The target was a nitrogen fixation protein from a Rhodocyclaceae bacterium.

Target sequence: MTRVAIATQGFSQVSRHAGRAREWIVAELAGEGEAFSFVRITLAAEEILHLATEDKPHPLDGVELFVAGSAGEGFVRHMARRGAEVVLTGETDPQRVCELLSSARALPEPGFDPTRVLCRIRDLFSRH

Starting nanobody, numbered sequentially along its chain: QVQLVESGGGLVQAGGSLRLSCAASGITISDYAMGWYRQAPGKERELVAGIGRFYGSTYYADSVKGRFTISRDNAKNTVYLQMNSLKPEDTAVYYCAAKKRGFGGYFYWGQGTQVTVSS

Computed backbone of the complex, before any changes:
């Protein structure tokens, strides 16, 4: 199981502000082609990752991969010091992020043209 | 029992190169975020380079960016740090580290290997 956290606004759009994001979708990825589950987590204002310390339990403990639309160098450094990867994506739909990750497919890069057919064709089929 | 064993340290002239190795046993490194830390006398231990387990994304401290390269060989269960264009400021004990559970998790540490860069 791999725990992934997606920064969101309102749980409907991938956020561009990972360190200050309060609304996260946390997914448990069981492996390629396996079913996944996710939950919505709302951080308290003092629990945003910009302010997080390792001396207290945190709602995002155990996350190995953080996904956002953008992140500052300080956030990336902070997550690297804690052994977590940060990936940035142009995908705006958090559900599609989960689907791409669960199938071991690359995420669209930030500023990526959303009209690329191959990535969009799979999303259409997986909603069926 | 988890063991991380560093090797490849030593004395080198400024401008020179060294390659550090970290052989792991008791864990499979592909399941871990791996990293190299260093600690000079009187200073705090700092993350020098890291490599993630999911995408293999790399991180480098600003002071080593462009000079150091982290890599891993999962078949040999070994992590490397190629250190080029070494400076006296790179003198430190270098530690291999493995991080279980990502954010909020815990580290396994190696014993360290000394790197000394003479001017």
């Amino acid at each position: 199981m791999t725990r992934v956290a997606i920064a969101t606004q309102g749980f409907s759009q991938v956020s561009r502000h990972a360190g200050r994001a309060r609304e996260w979708i946390v997914a448990e990825l069981a492996g390629e082609g396996e079913a996944f589950s996710f939950v919505r987590i709302t951080l308290a204002a003092e629990e945003i990752l910009h302010l997080a310390t390792e001396d207290k339990p945190h709602p995002l403990d155990g996350v190995e991969l953080f996904v956002a639309g953008s992140a500052g160098e300080g956030f990336v450094r902070h997550m690297a010091r804690r052994g977590a990867e940060v990936v940035l994506t142009g995908e705006t739909d958090p559900q599609r992020v989960c689907e791409l990750l669960s199938s071991a497919r690359a995420l669209p890069e930030p500023g990526f043209d959303p009209t690329r057919v191959l990535c969009r064709i799979r999303d259409l089929f997986s909603r069926h | 029992q988890v063991q991380l064993v560093e090797s490849g340290g030593g004395l080198v002239q400024a401008g020179g190169s060294l390659r550090l190795s970290c052989a792991a046993s008791g864990i499979t490194i592909s399941d871990y975020a791996m990293g190299w830390y260093r600690q000079a006398p009187g200073k705090e231990r700092e993350l020098v380079a890291g490599i993630g387990r999911f995408y293999g994304s790399t991180y480098y401290a600003d002071s080593v960016k462009g000079r150091f390269t982290i890599s891993r060989d999962n078949a040999k269960n070994t992590v490397y740090l190629q250190m080029n264009s070494l400076k006296p400021e790179d003198t430190a004990v270098y530690y291999c580290a493995a991080k279980k559970r990502g954010f909020g998790g815990y580290f396994y540490w190696g014993q360290g290997t000394q790197v000394t860069v003479s001017s």

Every structure and outcome here came from a computer prediction, not from an experiment.

The first step, G56K/Y59F/G104Q, left the modelled interface essentially unchanged. In the binder's CDR2, Lys56 kept glycine's backbone hydrogen bond to target Glu85. Phe59 still lay against target Arg77 and Ala80 and added Val76, suggesting that the tyrosine hydroxyl was dispensable. In CDR3, Gln104 leaned on target Asp61. The starting design remained the running best.

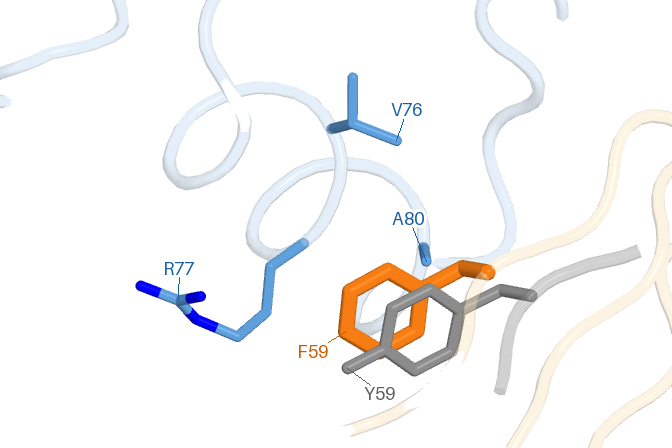
Y59F beside target Val76, Arg77 and Ala80, with the old side chain gray, the new one orange and target residues blue. These views use one predicted model apiece and draw its polar contacts as dashes; the discussion ignores those that don't recur across predictions.

A33L/Y55R/G102M was computed to be strongly unfavorable, and the binder could not be placed reliably. Ala33 in CDR1 had rested on target Gly83, and binder Tyr55 on target Leu65, Val87 and Leu101. Crowding, or a charge on that hydrophobic patch, may have been responsible.

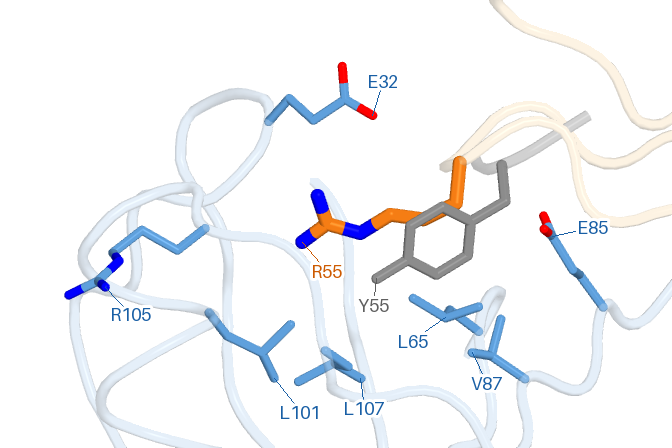
Y55R among target Leu65, Glu85, Val87 and Leu101.

With R53F/F54Y/F103Y, the modelled interface deteriorated sharply, leaving no dependable pose. Phenylalanine could not replace binder Arg53's salt bridge to target Glu64. The tyrosines also brought hydroxyls to largely nonpolar sites, including the pocket where binder Phe103 had met target Leu49, Leu60, Phe66 and Met79.

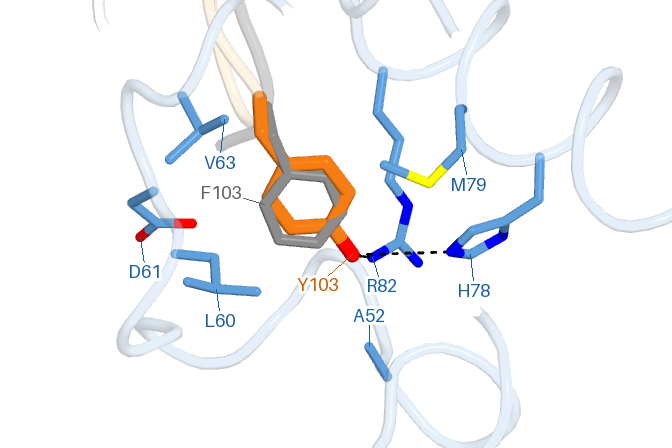
F103Y with target Leu60, Val63, Met79 and Arg82.

S57D/G102L was also computed to be highly unfavorable, with the binder's position uncertain. Binder Ser57 had hydrogen-bonded to target Glu85, which an aspartate might repel. Leucine added bulk where Gly102 in CDR3 had only grazed the target.

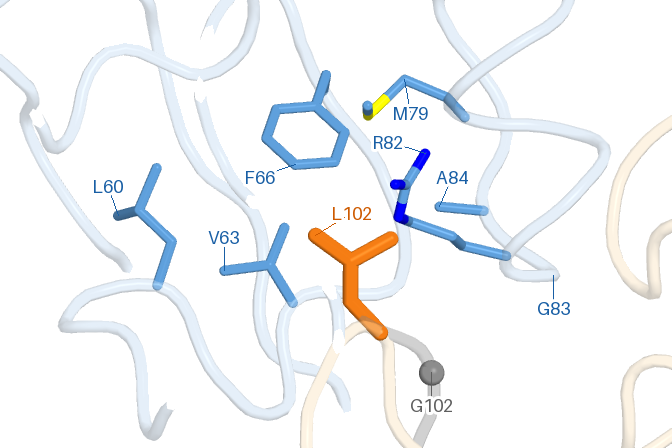
G102L near target Val63, Phe66, Arg82 and Ala84.

F54S/Y55S/G104K made the modelled interface deteriorate greatly, and no clear arrangement emerged. The binder's Phe54 and Tyr55 had both covered target Leu65 and Leu101, a greasy surface that two small, polar serines would probably leave exposed.

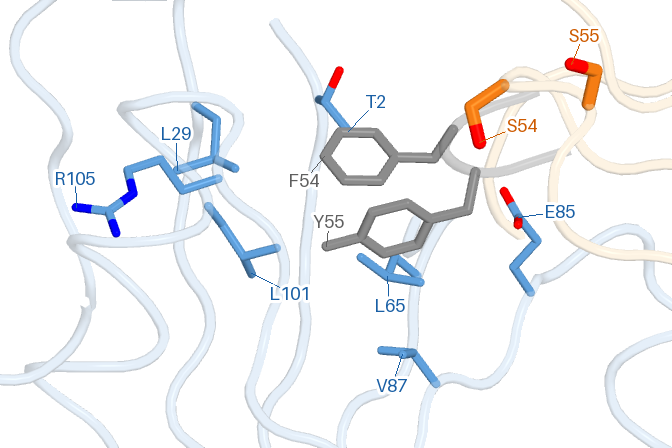
F54S/Y55S overlaid on the earlier pose, with target Leu65, Val87 and Leu101.

Y59T/G102I was computed to be unfavorable. Binder Thr59 kept tyrosine's partners, while Ile102 pressed against target Val63, Phe66, Arg82 and Ala84. However, neighboring Phe103 lost its backbone hydrogen bonds to target Gly62 and Val63, and binder Arg53 lost its bond to target Thr2. The extra packing seemed to come at the cost of backbone alignment.

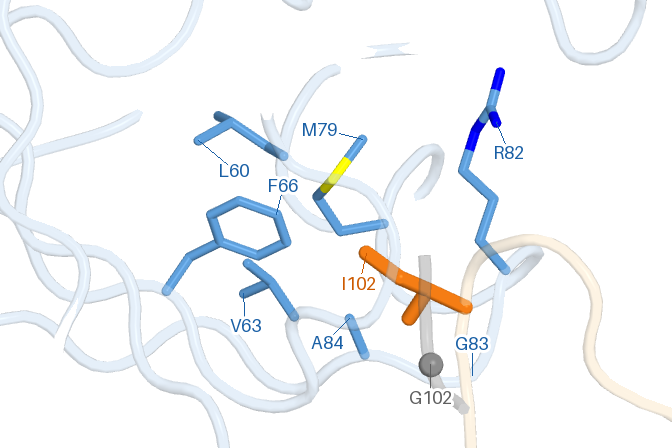
G102I amid target Val63, Phe66, Arg82 and Ala84.

After R53M/Y55Q/G102S, the modelled interface deteriorated severely, and the new contacts could not be trusted. Methionine lacked the charge that had paired binder Arg53 with target Glu64, and polar glutamine was probably a poor match for target Leu65 and Val87.

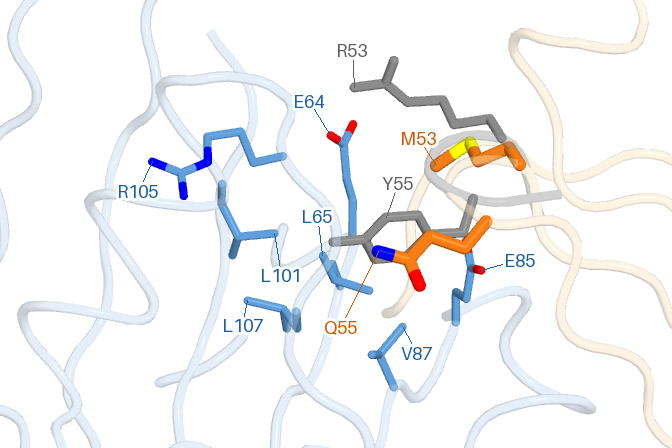
R53M/Y55Q with target Glu64, Leu65, Glu85 and Val87.

The step Y55P/G56P/K99N was computed to be very unfavorable and yielded no credible pose. Binder residues 55 and 56 had both bonded to target Glu85 through their backbones. Proline has no amide hydrogen and restricts the chain, so two in a row plausibly disrupted this CDR2 loop.

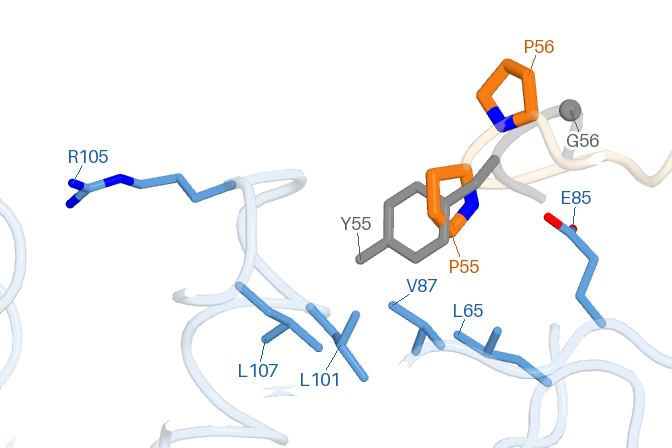
Y55P/G56P overlaid on the earlier pose, with target Leu65, Glu85 and Val87.

The substitutions G52R/R53K/S57K caused a large deterioration of the modelled interface, with the docking unresolved. Positive charges might seem suited to target Glu64 and Glu85. Yet binder Arg53 and Ser57 had formed specific hydrogen bonds, to target Thr2 and Glu85 respectively, whose geometry lysines may not have reproduced.

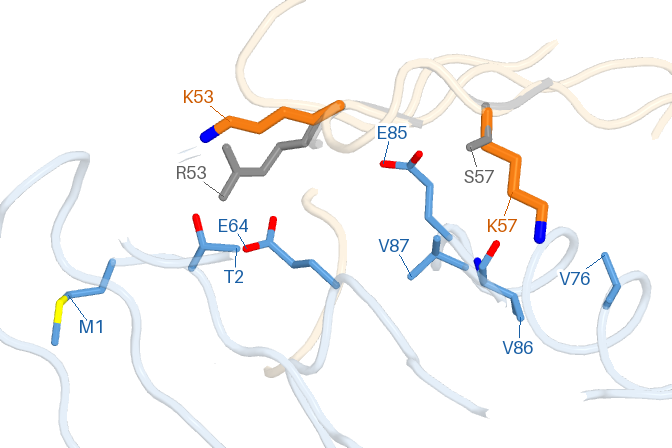
R53K/S57K overlaid on the earlier pose, with target Thr2, Glu64 and Glu85.

G52L/G56D/G102S was computed to be unfavorable. Binder Leu52 gained packing on target Ala80 and Gly83 through Glu85, and Ser102 bonded to the backbone of target Val63. In exchange, the binder lost hydrogen bonds from positions 56, 37 and 103 to target Glu85, Arg81 and Gly62, respectively. New contacts again appeared to displace more useful ones.

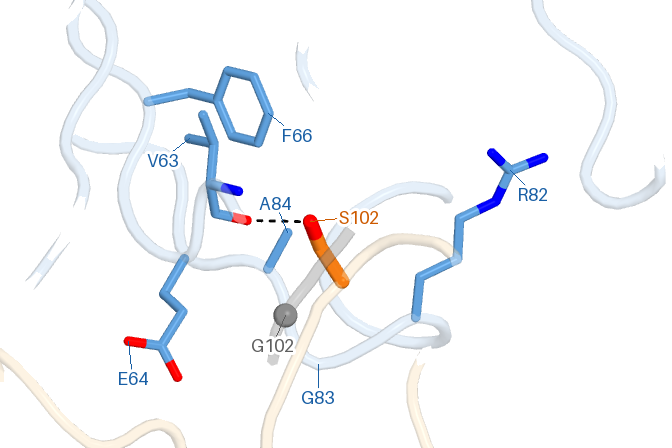
G102S beside target Val63, Gly83 and Ala84.

With Y55V/F103L, the modelled interface improved, and this variant became the running best. Binder Val55 kept the backbone bond to target Glu85 and the contact with Val87, but gave up Leu65 and Leu101. Binder Leu103 touched target Leu60, Asp61 and Arg82 and preserved the backbone bonds to Gly62 and Val63. Smaller hydrophobic residues may have fitted more easily, although the contacts did not clearly explain the gain.

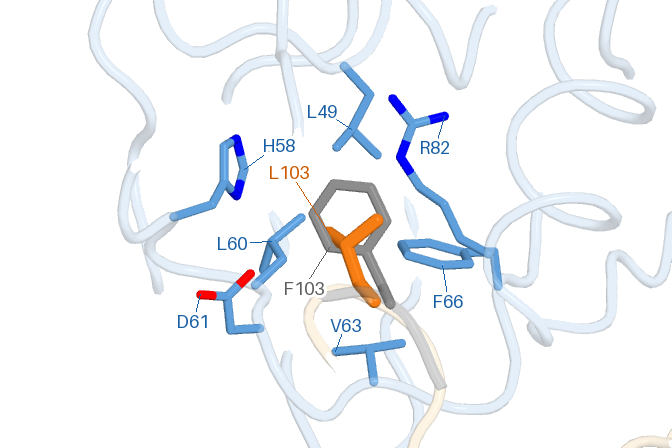
F103L among target Leu60, Asp61, Phe66 and Arg82.

On this new background, G52K/R53K/S57R was computed to be strongly unfavorable, without a reliable placement. As before, long basic residues replaced a glycine and a serine beside target Glu85, and the arginine paired with target Glu64 was removed. Charge complementarity apparently could not stand in for fit.

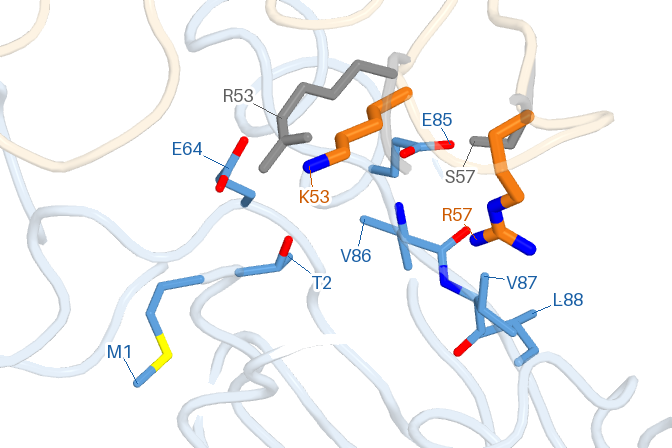
R53K/S57R overlaid on the earlier pose, with target Thr2, Glu64 and Glu85.

G52L/L103F made the modelled interface deteriorate so far that its geometry became uncertain. Phenylalanine had been accommodated at binder position 103 in the starting design, so suspicion fell on Leu52 crowding the loop near target Glu85. Still, Leu52 had allowed a defined pose earlier, so the combination may have mattered.

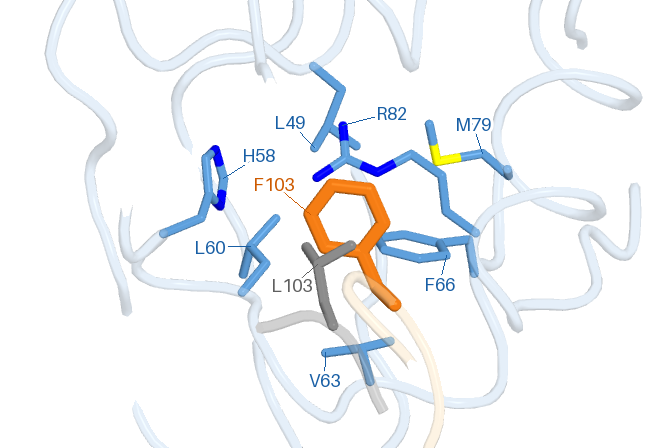
L103F with target Leu49, Leu60, Phe66 and Met79.

Next, G56L/R101K was computed to be highly unfavorable and gave no convincing complex. Arg101 in CDR3 had made no consistent target contact, whereas binder Gly56 had bonded to target Glu85. Leucine might have strained CDR2, but lysine had been tolerated there, leaving the cause unclear.

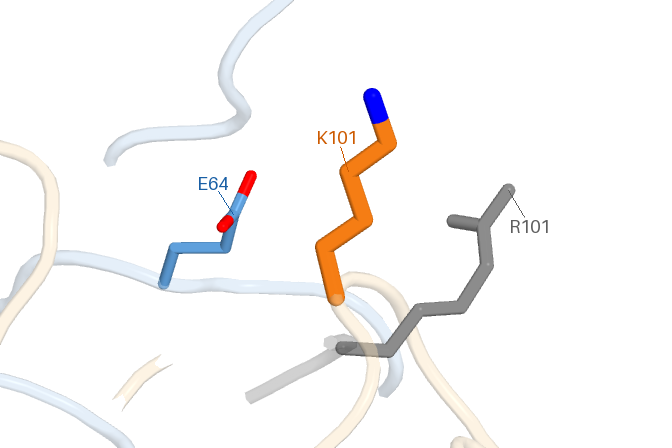
R101K overlaid on the earlier pose, with target Glu64.

F54I/K99N/R101G was computed to be favorable and joined Y55V/F103L in the running best. Binder Ile54 retained target Thr2 and Leu65, trading Leu29 for packing on Glu64 and Glu85. In CDR3, Asn99 rested on target Gly83 instead of bonding to the Arg82 backbone, while binder Phe107 gained contact with that arginine. Gly101 only brushed the target and may have let the loop relax. No substitution could be credited alone.

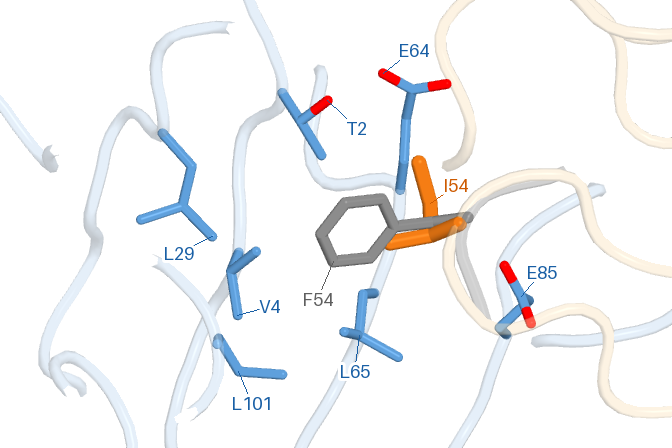
F54I among target Thr2, Leu29, Glu64, Leu65 and Glu85.

Under G56L/S57L/G102L, the modelled interface deteriorated greatly, and the binder shifted. Its Leu56 and Leu57 kept their backbone bonds to target Glu85, but the serine's side-chain bond vanished, as did the bond from framework Tyr37 to target Arg81. New backbone bonds from binder Gly101 to target Gly62 and Arg82 evidently did not compensate.

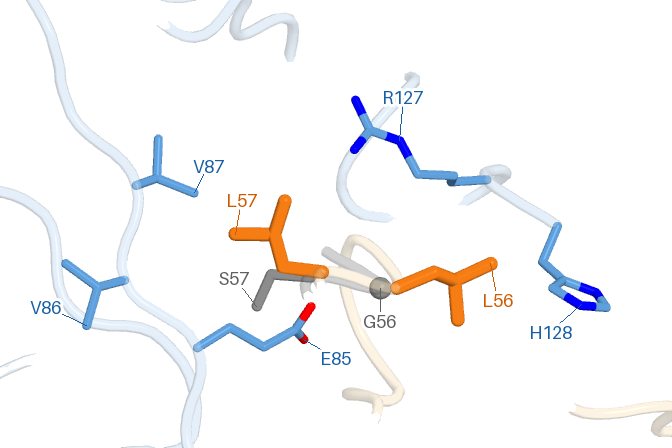
G56L/S57L with the old binder overlaid on the new pose, near target Glu85, Val86 and Val87.

Y59E/G101E/G102L was computed to be very unfavorable, with no trustworthy pose. Binder Tyr59 had lain across target Val76, Arg77 and Ala80, packing that glutamate would probably sacrifice despite complementing the arginine. Binder Glu101 may also have been repelled by target Glu64, and position 102 was again enlarged.

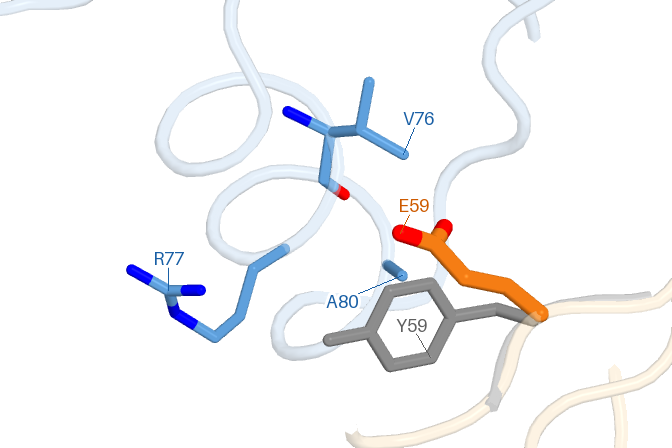
Y59E overlaid on the earlier pose, with target Val76, Arg77 and Ala80.

The best design overall carried F54I/Y55V/K99N/R101G/F103L, and its confidently modelled interface was greatly improved over the start.

Final sequence: QVQLVESGGGLVQAGGSLRLSCAASGITISDYAMGWYRQAPGKERELVAGIGRIVGSTYYADSVKGRFTISRDNAKNTVYLQMNSLKPEDTAVYYCAANKGGLGGYFYWGQGTQVTVSS

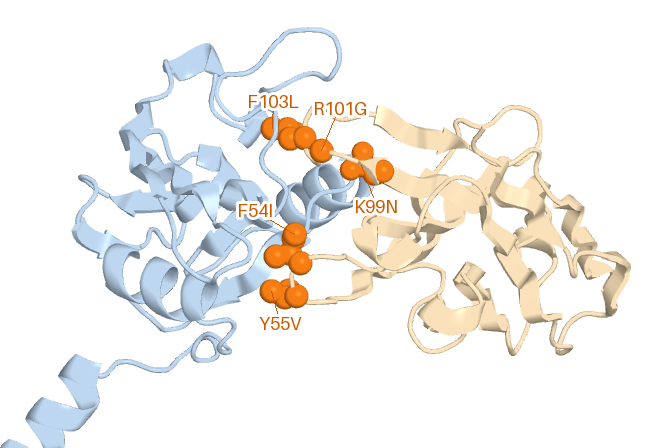
The whole final complex, with the target pale blue, the binder pale orange and side chains that differ from the start as orange spheres.

The predictions favored a binder whose CDR2 backbone, from position 53 to 57, hydrogen-bonded to target Glu85, supported by a serine hydroxyl at 57 and an arginine at 53 reaching target Glu64 and Thr2. They favored aliphatic residues at binder positions 54, 55 and 103, with Leu103 against target Leu60, Phe66 and Met79 and its backbone paired with target Gly62 and Val63. An aromatic ring at binder position 59, together with framework Tyr37 and Leu47, covered the target helix around Ala80, while Asn99 and Gly101 suited CDR3.

The predictions disfavored variants that enlarged binder Gly52 or Gly102, replaced Arg53 or Ser57, or put polar residues at 54 and 55 or prolines in CDR2. Because substitutions always came in groups, these preferences remained inferences, but added bulk repeatedly failed to make up for lost hydrogen bonds.